An antibody at this site on 5-aminolevulic acid synthase from Rhodobacterales faces a mixed surface. Greasy side chains from helices, strands and loops lie among charged and polar groups, so it must cover the former without stranding the latter away from water or a partner. All structures and binding outcomes here are computed, not measured.

Target sequence: MGRKTMRTAGILAAVLWAGIAQAQDVPVETGVNGGSAVSLYLHPFLTPEEVSTLRVVASNEQALSLFVSSRSGHAALAVSPEDGFVRSGAPVPSAVALGDLPDAAAARMAALAECDKLRKGAAPCVVVLEVAPSS

Starting antibody Fv: VH: QVQLVQSGAEVKKPGASVKVSCKAFGYTFTNYRMHWVRQAPGQGLEWVGWINPNSGETNYAQKFQGRVTMTRDTSISTAYMELSRLRSDDTAVYYCARPDLLLFVLAIWGQGTMVTVSS VL: DIQMTQSPSSVSASVGDRVTIACRASESVDNLLNWYQQRPGKAPQLLIYAADILKSGVPSRFSGSGSGTDFTLTINSLQPEDFATYYCQQTYNKKLTFGGGTKLEIK

Folding the sequences together gives this model.
Amino acid sequence: MGRKTMRTAGILAAVLWAGIAQAQDVPVETGVNGGSAVSLYLHPFLTPEEVSTLRVVASNEQALSLFVSSRSGHAALAVSPEDGFVRSGAPVPSAVALGDLPDAAAARMAALAECDKLRKGAAPCVVVLEVAPSS
Amino acid sequence: QVQLVQSGAEVKKPGASVKVSCKAFGYTFTNYRMHWVRQAPGQGLEWVGWINPNSGETNYAQKFQGRVTMTRDTSISTAYMELSRLRSDDTAVYYCARPDLLLFVLAIWGQGTMVTVSS
Amino acid sequence: DIQMTQSPSSVSASVGDRVTIACRASESVDNLLNWYQQRPGKAPQLLIYAADILKSGVPSRFSGSGSGTDFTLTINSLQPEDFATYYCQQTYNKKLTFGGGTKLEIK
Repeated sequence: MGRKTMRTAGILAAVLWAGIAQAQDVPVETGVNGGSAVSLYLHPFLTPEEVSTLRVVASNEQALSLFVSSRSGHAALAVSPEDGFVRSGAPVPSAVALGDLPDAAAARMAALAECDKLRKGAAPCVVVLEVAPSS
Repeated sequence: QVQLVQSGAEVKKPGASVKVSCKAFGYTFTNYRMHWVRQAPGQGLEWVGWINPNSGETNYAQKFQGRVTMTRDTSISTAYMELSRLRSDDTAVYYCARPDLLLFVLAIWGQGTMVTVSS
Repeated sequence: DIQMTQSPSSVSASVGDRVTIACRASESVDNLLNWYQQRPGKAPQLLIYAADILKSGVPSRFSGSGSGTDFTLTINSLQPEDFATYYCQQTYNKKLTFGGGTKLEIK
């Protein structure tokens, strides 16, 4: 029902991250989903299935509600570039979605830390999805 | 690597209760809801409910409201499902299952626990 | 709770056939509809999620379609390993509901 009110966050996020280079080259899809702000980071390593899956969460209000159960909750999904999250038909332990965190930094840090702990690949984990409350 | 290991088969009389355990390995137990699904012999799959191991929040199928209790012990990465006032049509294999990353599919299933209710 | 109705309850078919299985929800589940395959004595295995996203490793002869209340699983050019029971399952409102299943049998 509601109108999407968020602009592309990638440019603004890249400016805020001026000291951290890797994220500024990644396309970002942003939107509002059920009163939450959603940012989808379209890293080149993501497969078409992975992108489609992330778009379900980003655009479907009920799918998002399964991911973040609290209105005040922040969420992040971190994946290993080499491990992915839907590639072999088997569970990928390093792909980590954490919700209901108190702020965006906490969500990113927790998801990245758990993903890096579990990854098999050499490359560090990256955040592919972020969710923030609208209020 | 990632796996769910359930407690052994149970035989119970009508009116009794049963408590099935599900121990998680290979991932952070509190990061994912744990679902319970049952399957009576020769029948289809029936969702019983879920527990959020971090908060303890539960959500049950209406059919089981008032008879099911789901709990967990985070110190041993174990979820529990207790079903009370058992009757013969509760005879089924009970599975614990963890959702995949995005929480809307059940990708990892325990081996199942047969619960037989007979006089 | 949302009711999920599958039809038919069983299908008899030959290798090479096209098979279509229907699933109907009692109220809209958007595209939050999954399809599972279960072989005897095994836990169910995911085939398709979010109505039409084929899980990695599942053969391309499987496809899903639909949204809202009406969904279809299609198997093109049936293979011997496809004889199993198929379940739809909704995840719309933090509850899960399975359809009654469709048993696919060799003719």

Numbering runs sequentially along each chain. At the start, heavy-chain Leu101, Leu102, Leu103 and Phe104 in CDR-H3 meet hydrophobic target residues, while the light chain hydrogen-bonds to target Glu49, Thr53 and Asn60. Each trial modifies the baseline, the best design so far.

## Trial 1: CDR-H3, L2 and L3

Heavy-chain I108M with light-chain L54N and Y92F weakens predicted binding. In the baseline, Ile108 rests on target Pro91, Leu54 grazes target Glu49, and Tyr92 lies against target Gln62. The variant has no reliable pose, so its contacts cannot explain the loss.

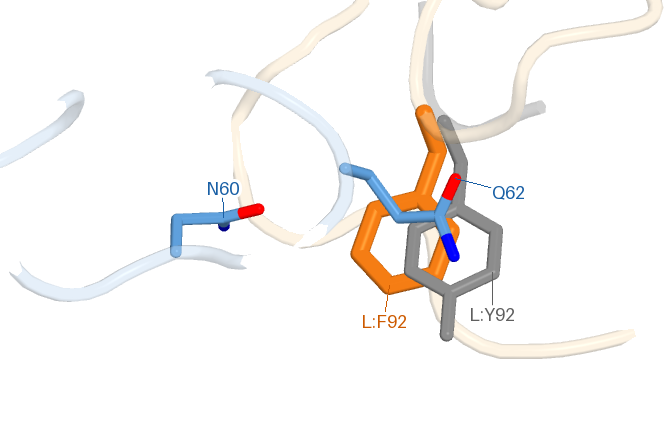
Light-chain Y92F beside target Asn60 and Gln62, with the old side chain gray, the new one orange and target residues blue. The close-ups each come from a single predicted structure, whose polar contacts are dashed; the text goes by what most predictions agree on, which may be fewer bonds.

## Trial 2: Two aromatic rings

Heavy-chain A107W with light-chain Y92F strengthens predicted binding, and both changes enter the baseline. Ala107 in CDR-H3 has no lasting contact, whereas tryptophan spreads over target Gly89, Ala90 and Pro91, a loop whose small side chains suit a flat ring. Phe92 still meets target Gln62. The added packing is the likely cause, though neither change is tested alone.

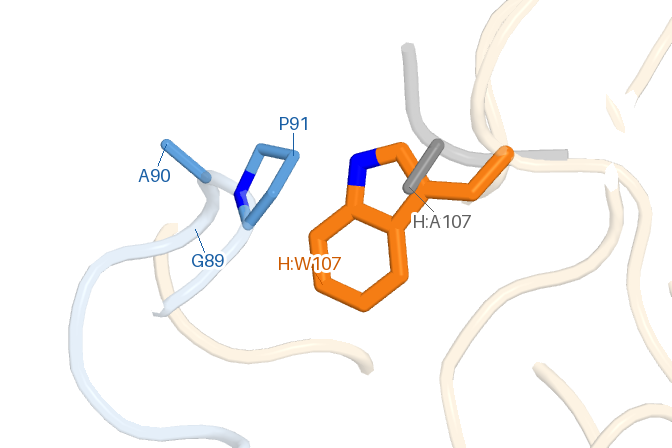
Heavy-chain A107W with target Gly89, Ala90 and Pro91.

## Trial 3: Charges to rings

Heavy-chain R33Y with light-chain K94F comes out behind in the prediction. Arg33 in CDR-H1 hydrogen-bonds to the backbone of target Leu66, and tyrosine finds no steady partner. Phe94 in CDR-L3 reaches target Leu66 as well as Ser65, but CDR-H3 rearranges, with heavy-chain Leu101 leaving target Phe85. The losses may outweigh the new packing.

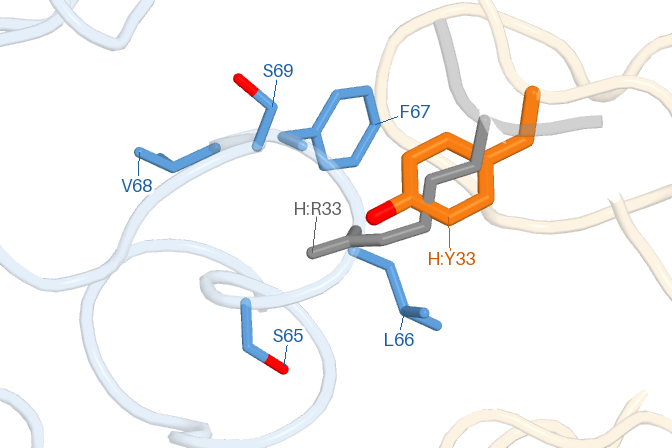
Heavy-chain R33Y beside target Ser65 through Ser69.

## Trial 4: Two serines

Heavy-chain R33S with light-chain A50S brings a large predicted loss. Serine is probably too short to inherit the bond from Arg33 to target Leu66, and in CDR-L2 it puts a hydroxyl where Ala50 meets the nonpolar target Val56. No dependable pose emerges to check either idea.

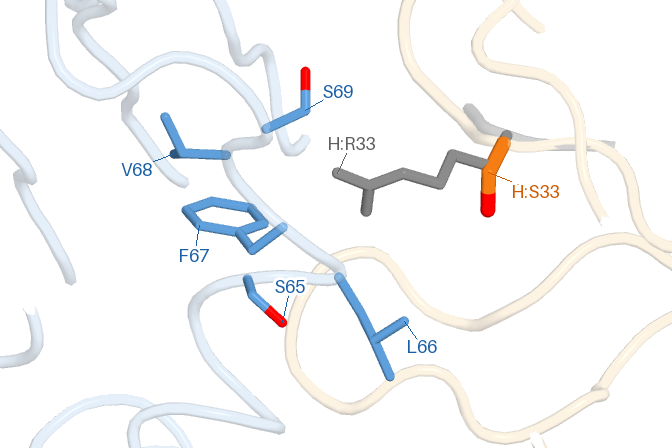
Heavy-chain R33S, laid onto the earlier design's pose, near target Ser65 through Ser69.

## Trial 5: Two amides and a tyrosine

With heavy-chain N31L and N52Y plus light-chain Y49W, predicted affinity decreases sharply. Baseline Asn31 touches target Leu98, while Asn52 in CDR-H2 has no steady contact. Framework Tyr49 packs against and hydrogen-bonds to target Glu49 and Thr53. Tryptophan is bulkier and lacks the hydroxyl, which may matter, but the variant cannot be placed confidently.

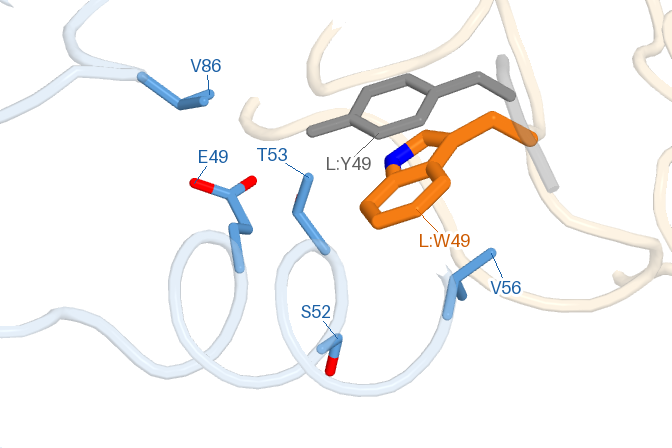
Light-chain Y49W with target Glu49, Ser52, Thr53, Val56 and Val86.

## Trial 6: Unbranched side chains

Heavy-chain L101M with light-chain I53K is predicted to be harmful. Leu101 nestles among target Leu77, Phe85, Ala95, Val96 and Ala97. In the variant the pose shifts, and methionine meets target Leu66 instead. Light-chain position 53 moves from target Ser52 to Glu49. Branched leucine may fit the hydrophobic cluster better, although either change could drive the shift.

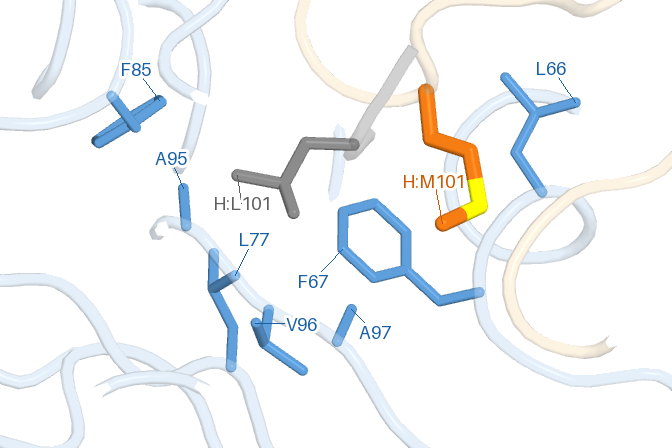
Heavy-chain L101M with target Leu66, Leu77, Phe85 and Ala95 through Ala97.

## Trial 7: CDR-H1, L2 and L3

Heavy-chain Y32R with light-chain L54S and N93S makes predicted binding much weaker. Tyr32 and Leu54 only brush target Ala95 and Glu49, respectively, and Asn93 bonds to target Gln62 through its own backbone. These modest contacts do not explain so large a loss, and the variant's pose is uncertain.

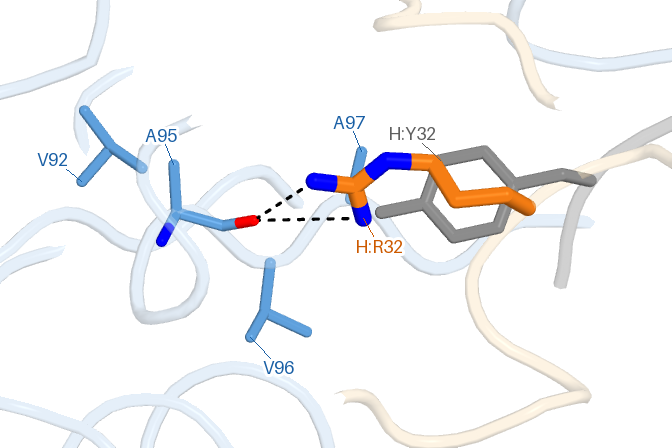
Heavy-chain Y32R near target Val92, Ala95, Val96 and Ala97.

## Trial 8: A tyrosine and two leucines

Heavy-chain Y32Q and L103M with light-chain L32Y come out far behind in the prediction. Heavy-chain Tyr32 merely skims target Ala95, but Leu103 sits against target Leu66 and Phe67, and light-chain Leu32 against target Asn60, Gln62 and Ala63. Tyrosine might crowd that last spot, though no trustworthy pose confirms it.

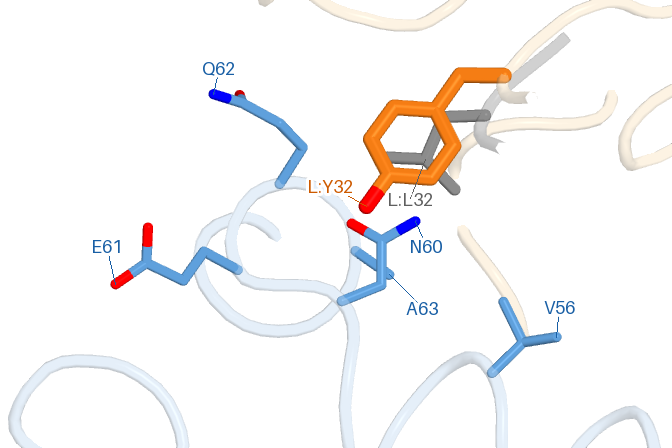
Light-chain L32Y beside target Val56 and Asn60 through Ala63.

## Trial 9: The first loop of each chain

Pairing heavy-chain R33Y with light-chain N31Q gives a predicted loss. Tyr33 again gives up the bond to the backbone of target Leu66. Light-chain Asn31 hydrogen-bonds to target Asn60, whereas the longer glutamine only grazes it and target Val56. Losing polar bonds without compensation plausibly accounts for the result.

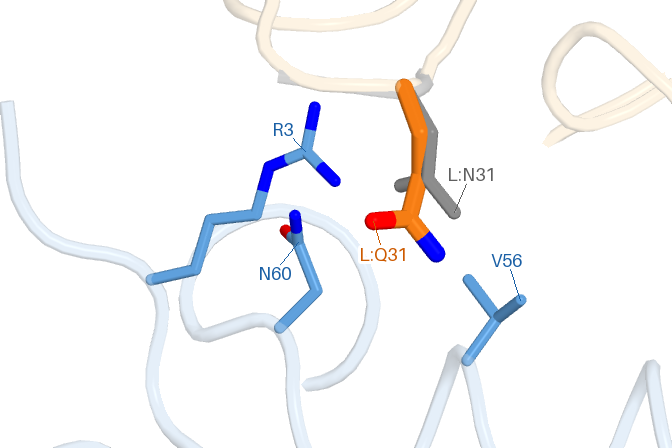
Light-chain N31Q with target Arg3, Val56 and Asn60.

## Trial 10: Redistributing charge

Heavy-chain R33Y and D100M with light-chain N31D produce a large predicted gain, and all three join the baseline. Asp100 in CDR-H3 has no steady target partner, while methionine packs against target Val86. Light-chain Asp31 trades the hydrogen bond to target Asn60 for a salt bridge with target Arg3. Tyr33 only brushes target Leu66, and elsewhere heavy-chain Asn31 gains a bond to target Glu114.

Replacing a carboxylate near greasy surface could lower the cost of shedding water, and the charge pair may add to that. The changes arrive together, so none earns sole credit.

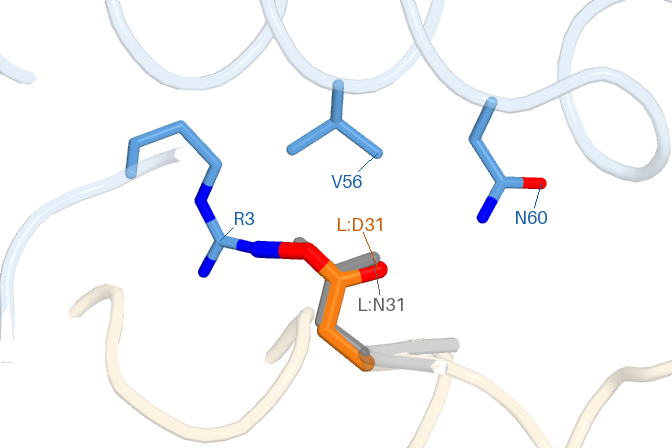
Light-chain N31D with target Arg3, Val56 and Asn60.

## Trial 11: An amide and a hydroxyl

Light-chain D31Q with F92Y is predicted to be harmless but no improvement, so the baseline stays. Gln31 exchanges the salt bridge with target Arg3 for a hydrogen bond to target Asn60, and either ring at position 92 meets target Gln62. This suggests that the salt bridge is replaceable.

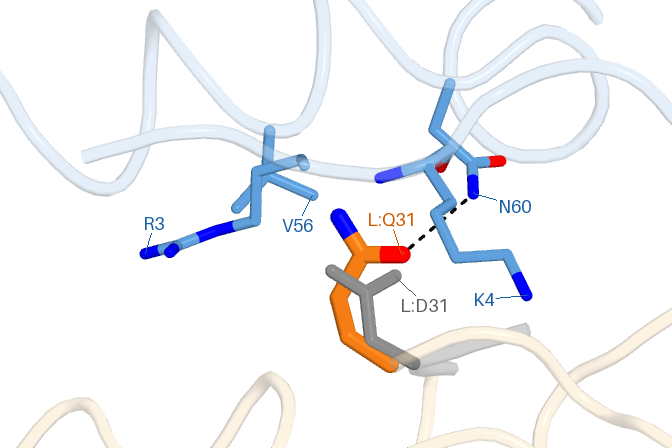
Light-chain D31Q near target Arg3, Lys4, Val56 and Asn60.

## Trial 12: Neighbours in CDR-L2

With light-chain D52F and I53L, predicted affinity decreases. Phe52 still touches target Arg3 but cannot form the salt bridge that aspartate makes, while Leu53 keeps the contact with target Ser52. A greasy ring may suit this charged edge poorly, though the altered branching next door could contribute.

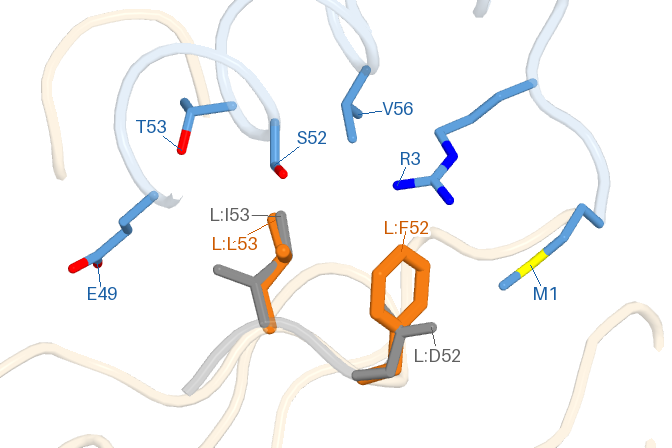
Light-chain D52F and I53L with target Arg3, Glu49, Ser52 and nearby residues.

## Trial 13: Two hydroxyls and an indole

Heavy-chain N31T and F104W with light-chain N93S are predicted to be very harmful. Thr31 loses the hydrogen bond to target Glu114, as does heavy-chain Thr28. Ser93 no longer bonds to target Gln62, nor light-chain Asp30 to target Asn60. Trp104 meets target Leu66 just as phenylalanine does. The lost polar contacts are a plausible cause, perhaps provoked partly by the larger ring.

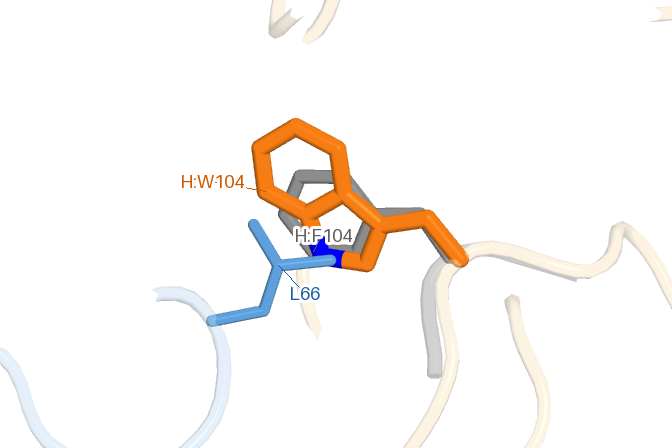
Heavy-chain F104W beside target Leu66.

## Trial 14: Swaps of similar size

Heavy-chain L102I with light-chain D52N leaves predicted binding about the same, and neither is kept. Ile102 holds on to target Val57 and Phe67, exchanging target Ala97 for Thr53 and Leu77. Asn52 has no steady contact, and both light-chain salt bridges to target Arg3 disappear. Either they contribute little or the new packing offsets them.

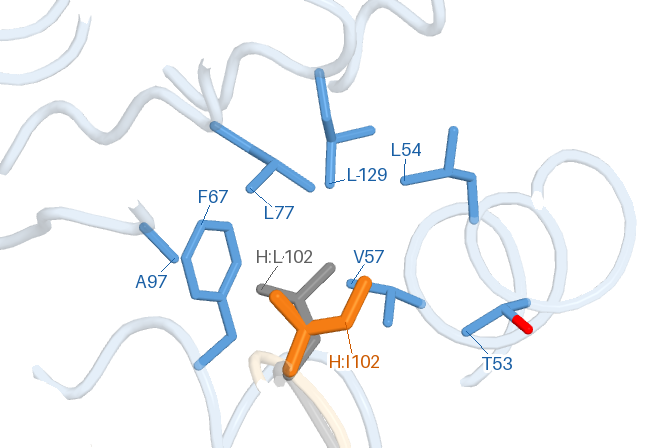
Heavy-chain L102I among target Thr53, Val57, Phe67, Leu77 and Ala97.

## Trial 15: The third loop of each chain

Heavy-chain L101P and F104L with light-chain K94L lead to much weaker predicted binding. Leu101 reaches target Leu77, Phe85, Ala95 and Ala97, whereas proline, which is shorter and restricts the backbone, scarcely meets Phe85. Leu104 retains target Leu66, but Leu94 loses lysine's packing against target Ser65 and Leu66. The vacated hydrophobic cluster is a likely contributor.

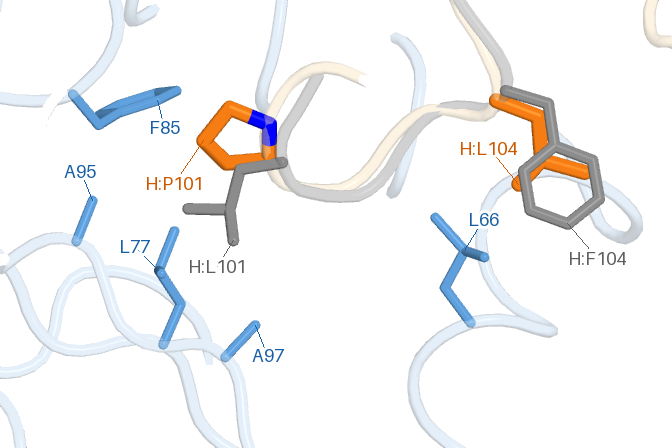
Heavy-chain L101P and F104L with target Leu66, Leu77, Phe85, Ala95 and Ala97.

## Trial 16: Polar to nonpolar

Heavy-chain N31M with light-chain Y49F causes a large predicted loss. Met31 touches target Val96 instead of bonding to target Glu114, and heavy-chain Thr28 loses that partner too. Phe49 still leans on target Glu49 but, lacking a hydroxyl, bonds to neither it nor target Thr53. Nonpolar contact seems a poor substitute for hydrogen bonds at one or both sites.

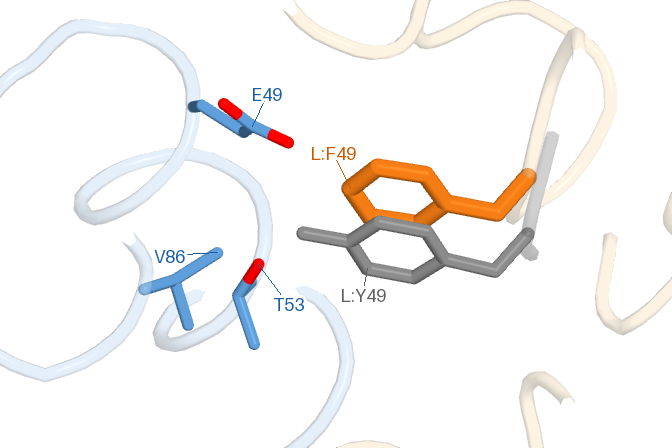
Light-chain Y49F with target Glu49, Thr53 and Val86.

## Trial 17: One ring in, one out

Heavy-chain M100F with light-chain F92A comes out behind in the prediction. Phe100 adds target Thr53 and Phe85 to the existing contact with target Val86. However, Ala92 hardly reaches target Gln62, and heavy-chain Asn31 loses its bond to target Glu114. The broader packing apparently fails to compensate, though Phe100 alone remains untested.

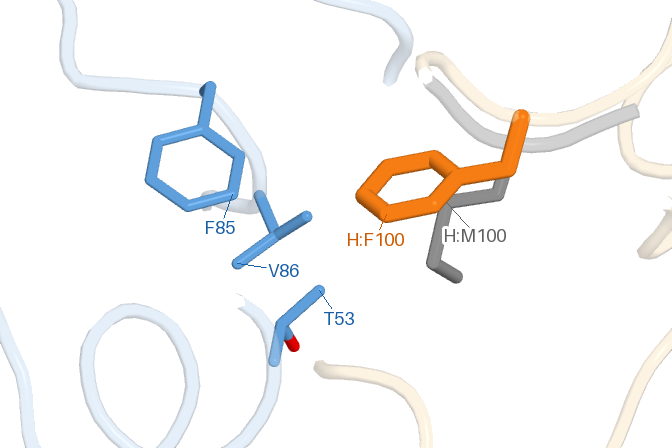
Heavy-chain M100F with target Thr53, Phe85 and Val86.

## The resulting design

The best design comes from trial 10, with a confidently modelled interface and much stronger predicted binding than the start. It carries heavy-chain R33Y, D100M and A107W, plus light-chain N31D and Y92F.

Final sequence: VH: QVQLVQSGAEVKKPGASVKVSCKAFGYTFTNYYMHWVRQAPGQGLEWVGWINPNSGETNYAQKFQGRVTMTRDTSISTAYMELSRLRSDDTAVYYCARPMLLLFVLWIWGQGTMVTVSS VL: DIQMTQSPSSVSASVGDRVTIACRASESVDDLLNWYQQRPGKAPQLLIYAADILKSGVPSRFSGSGSGTDFTLTINSLQPEDFATYYCQQTFNKKLTFGGGTKLEIK

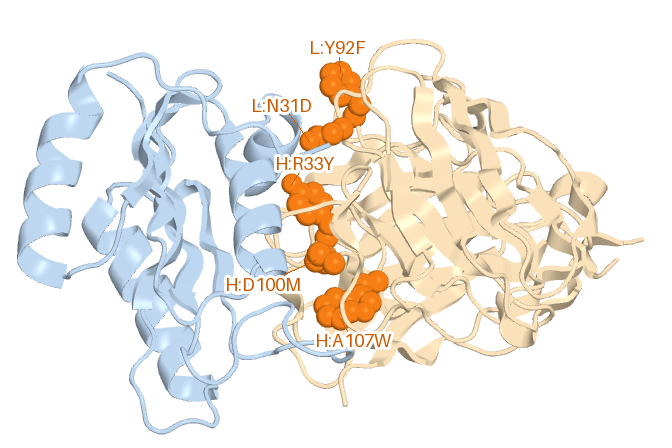
The final complex, with the target pale blue, the binder pale orange and side chains that differ from the start as orange spheres.

## What this target wants

The predictions favor a hydrophobic CDR-H3 at the centre. That means heavy-chain Leu101 in the cluster around target Leu77 and Phe85, leucine or isoleucine at 102, and Leu103 and Phe104 against target Val57 and Leu66. Heavy-chain Met100 and Trp107, each introduced alongside other changes, extend this coverage to target Val86, Ala90 and Pro91.

Around that centre, the predictions favor hydrogen-bonding side chains: heavy-chain Thr28 and Asn31 for target Glu114, and light-chain Tyr49 for target Glu49 and Thr53. Either phenylalanine or tyrosine appears to serve at light-chain 92. Light-chain 31 and 52 accept acids or amides in the combinations tried on the final design, so salt bridges to target Arg3 look negotiable.

Combinations that strip the hydrogen bonds to the target glutamates, replace heavy-chain Leu101, or alter light-chain Leu32 or Ala50 all bring predicted losses, as do those that replace heavy-chain Tyr32. They are best avoided, bearing in mind that every trial changes several residues at once.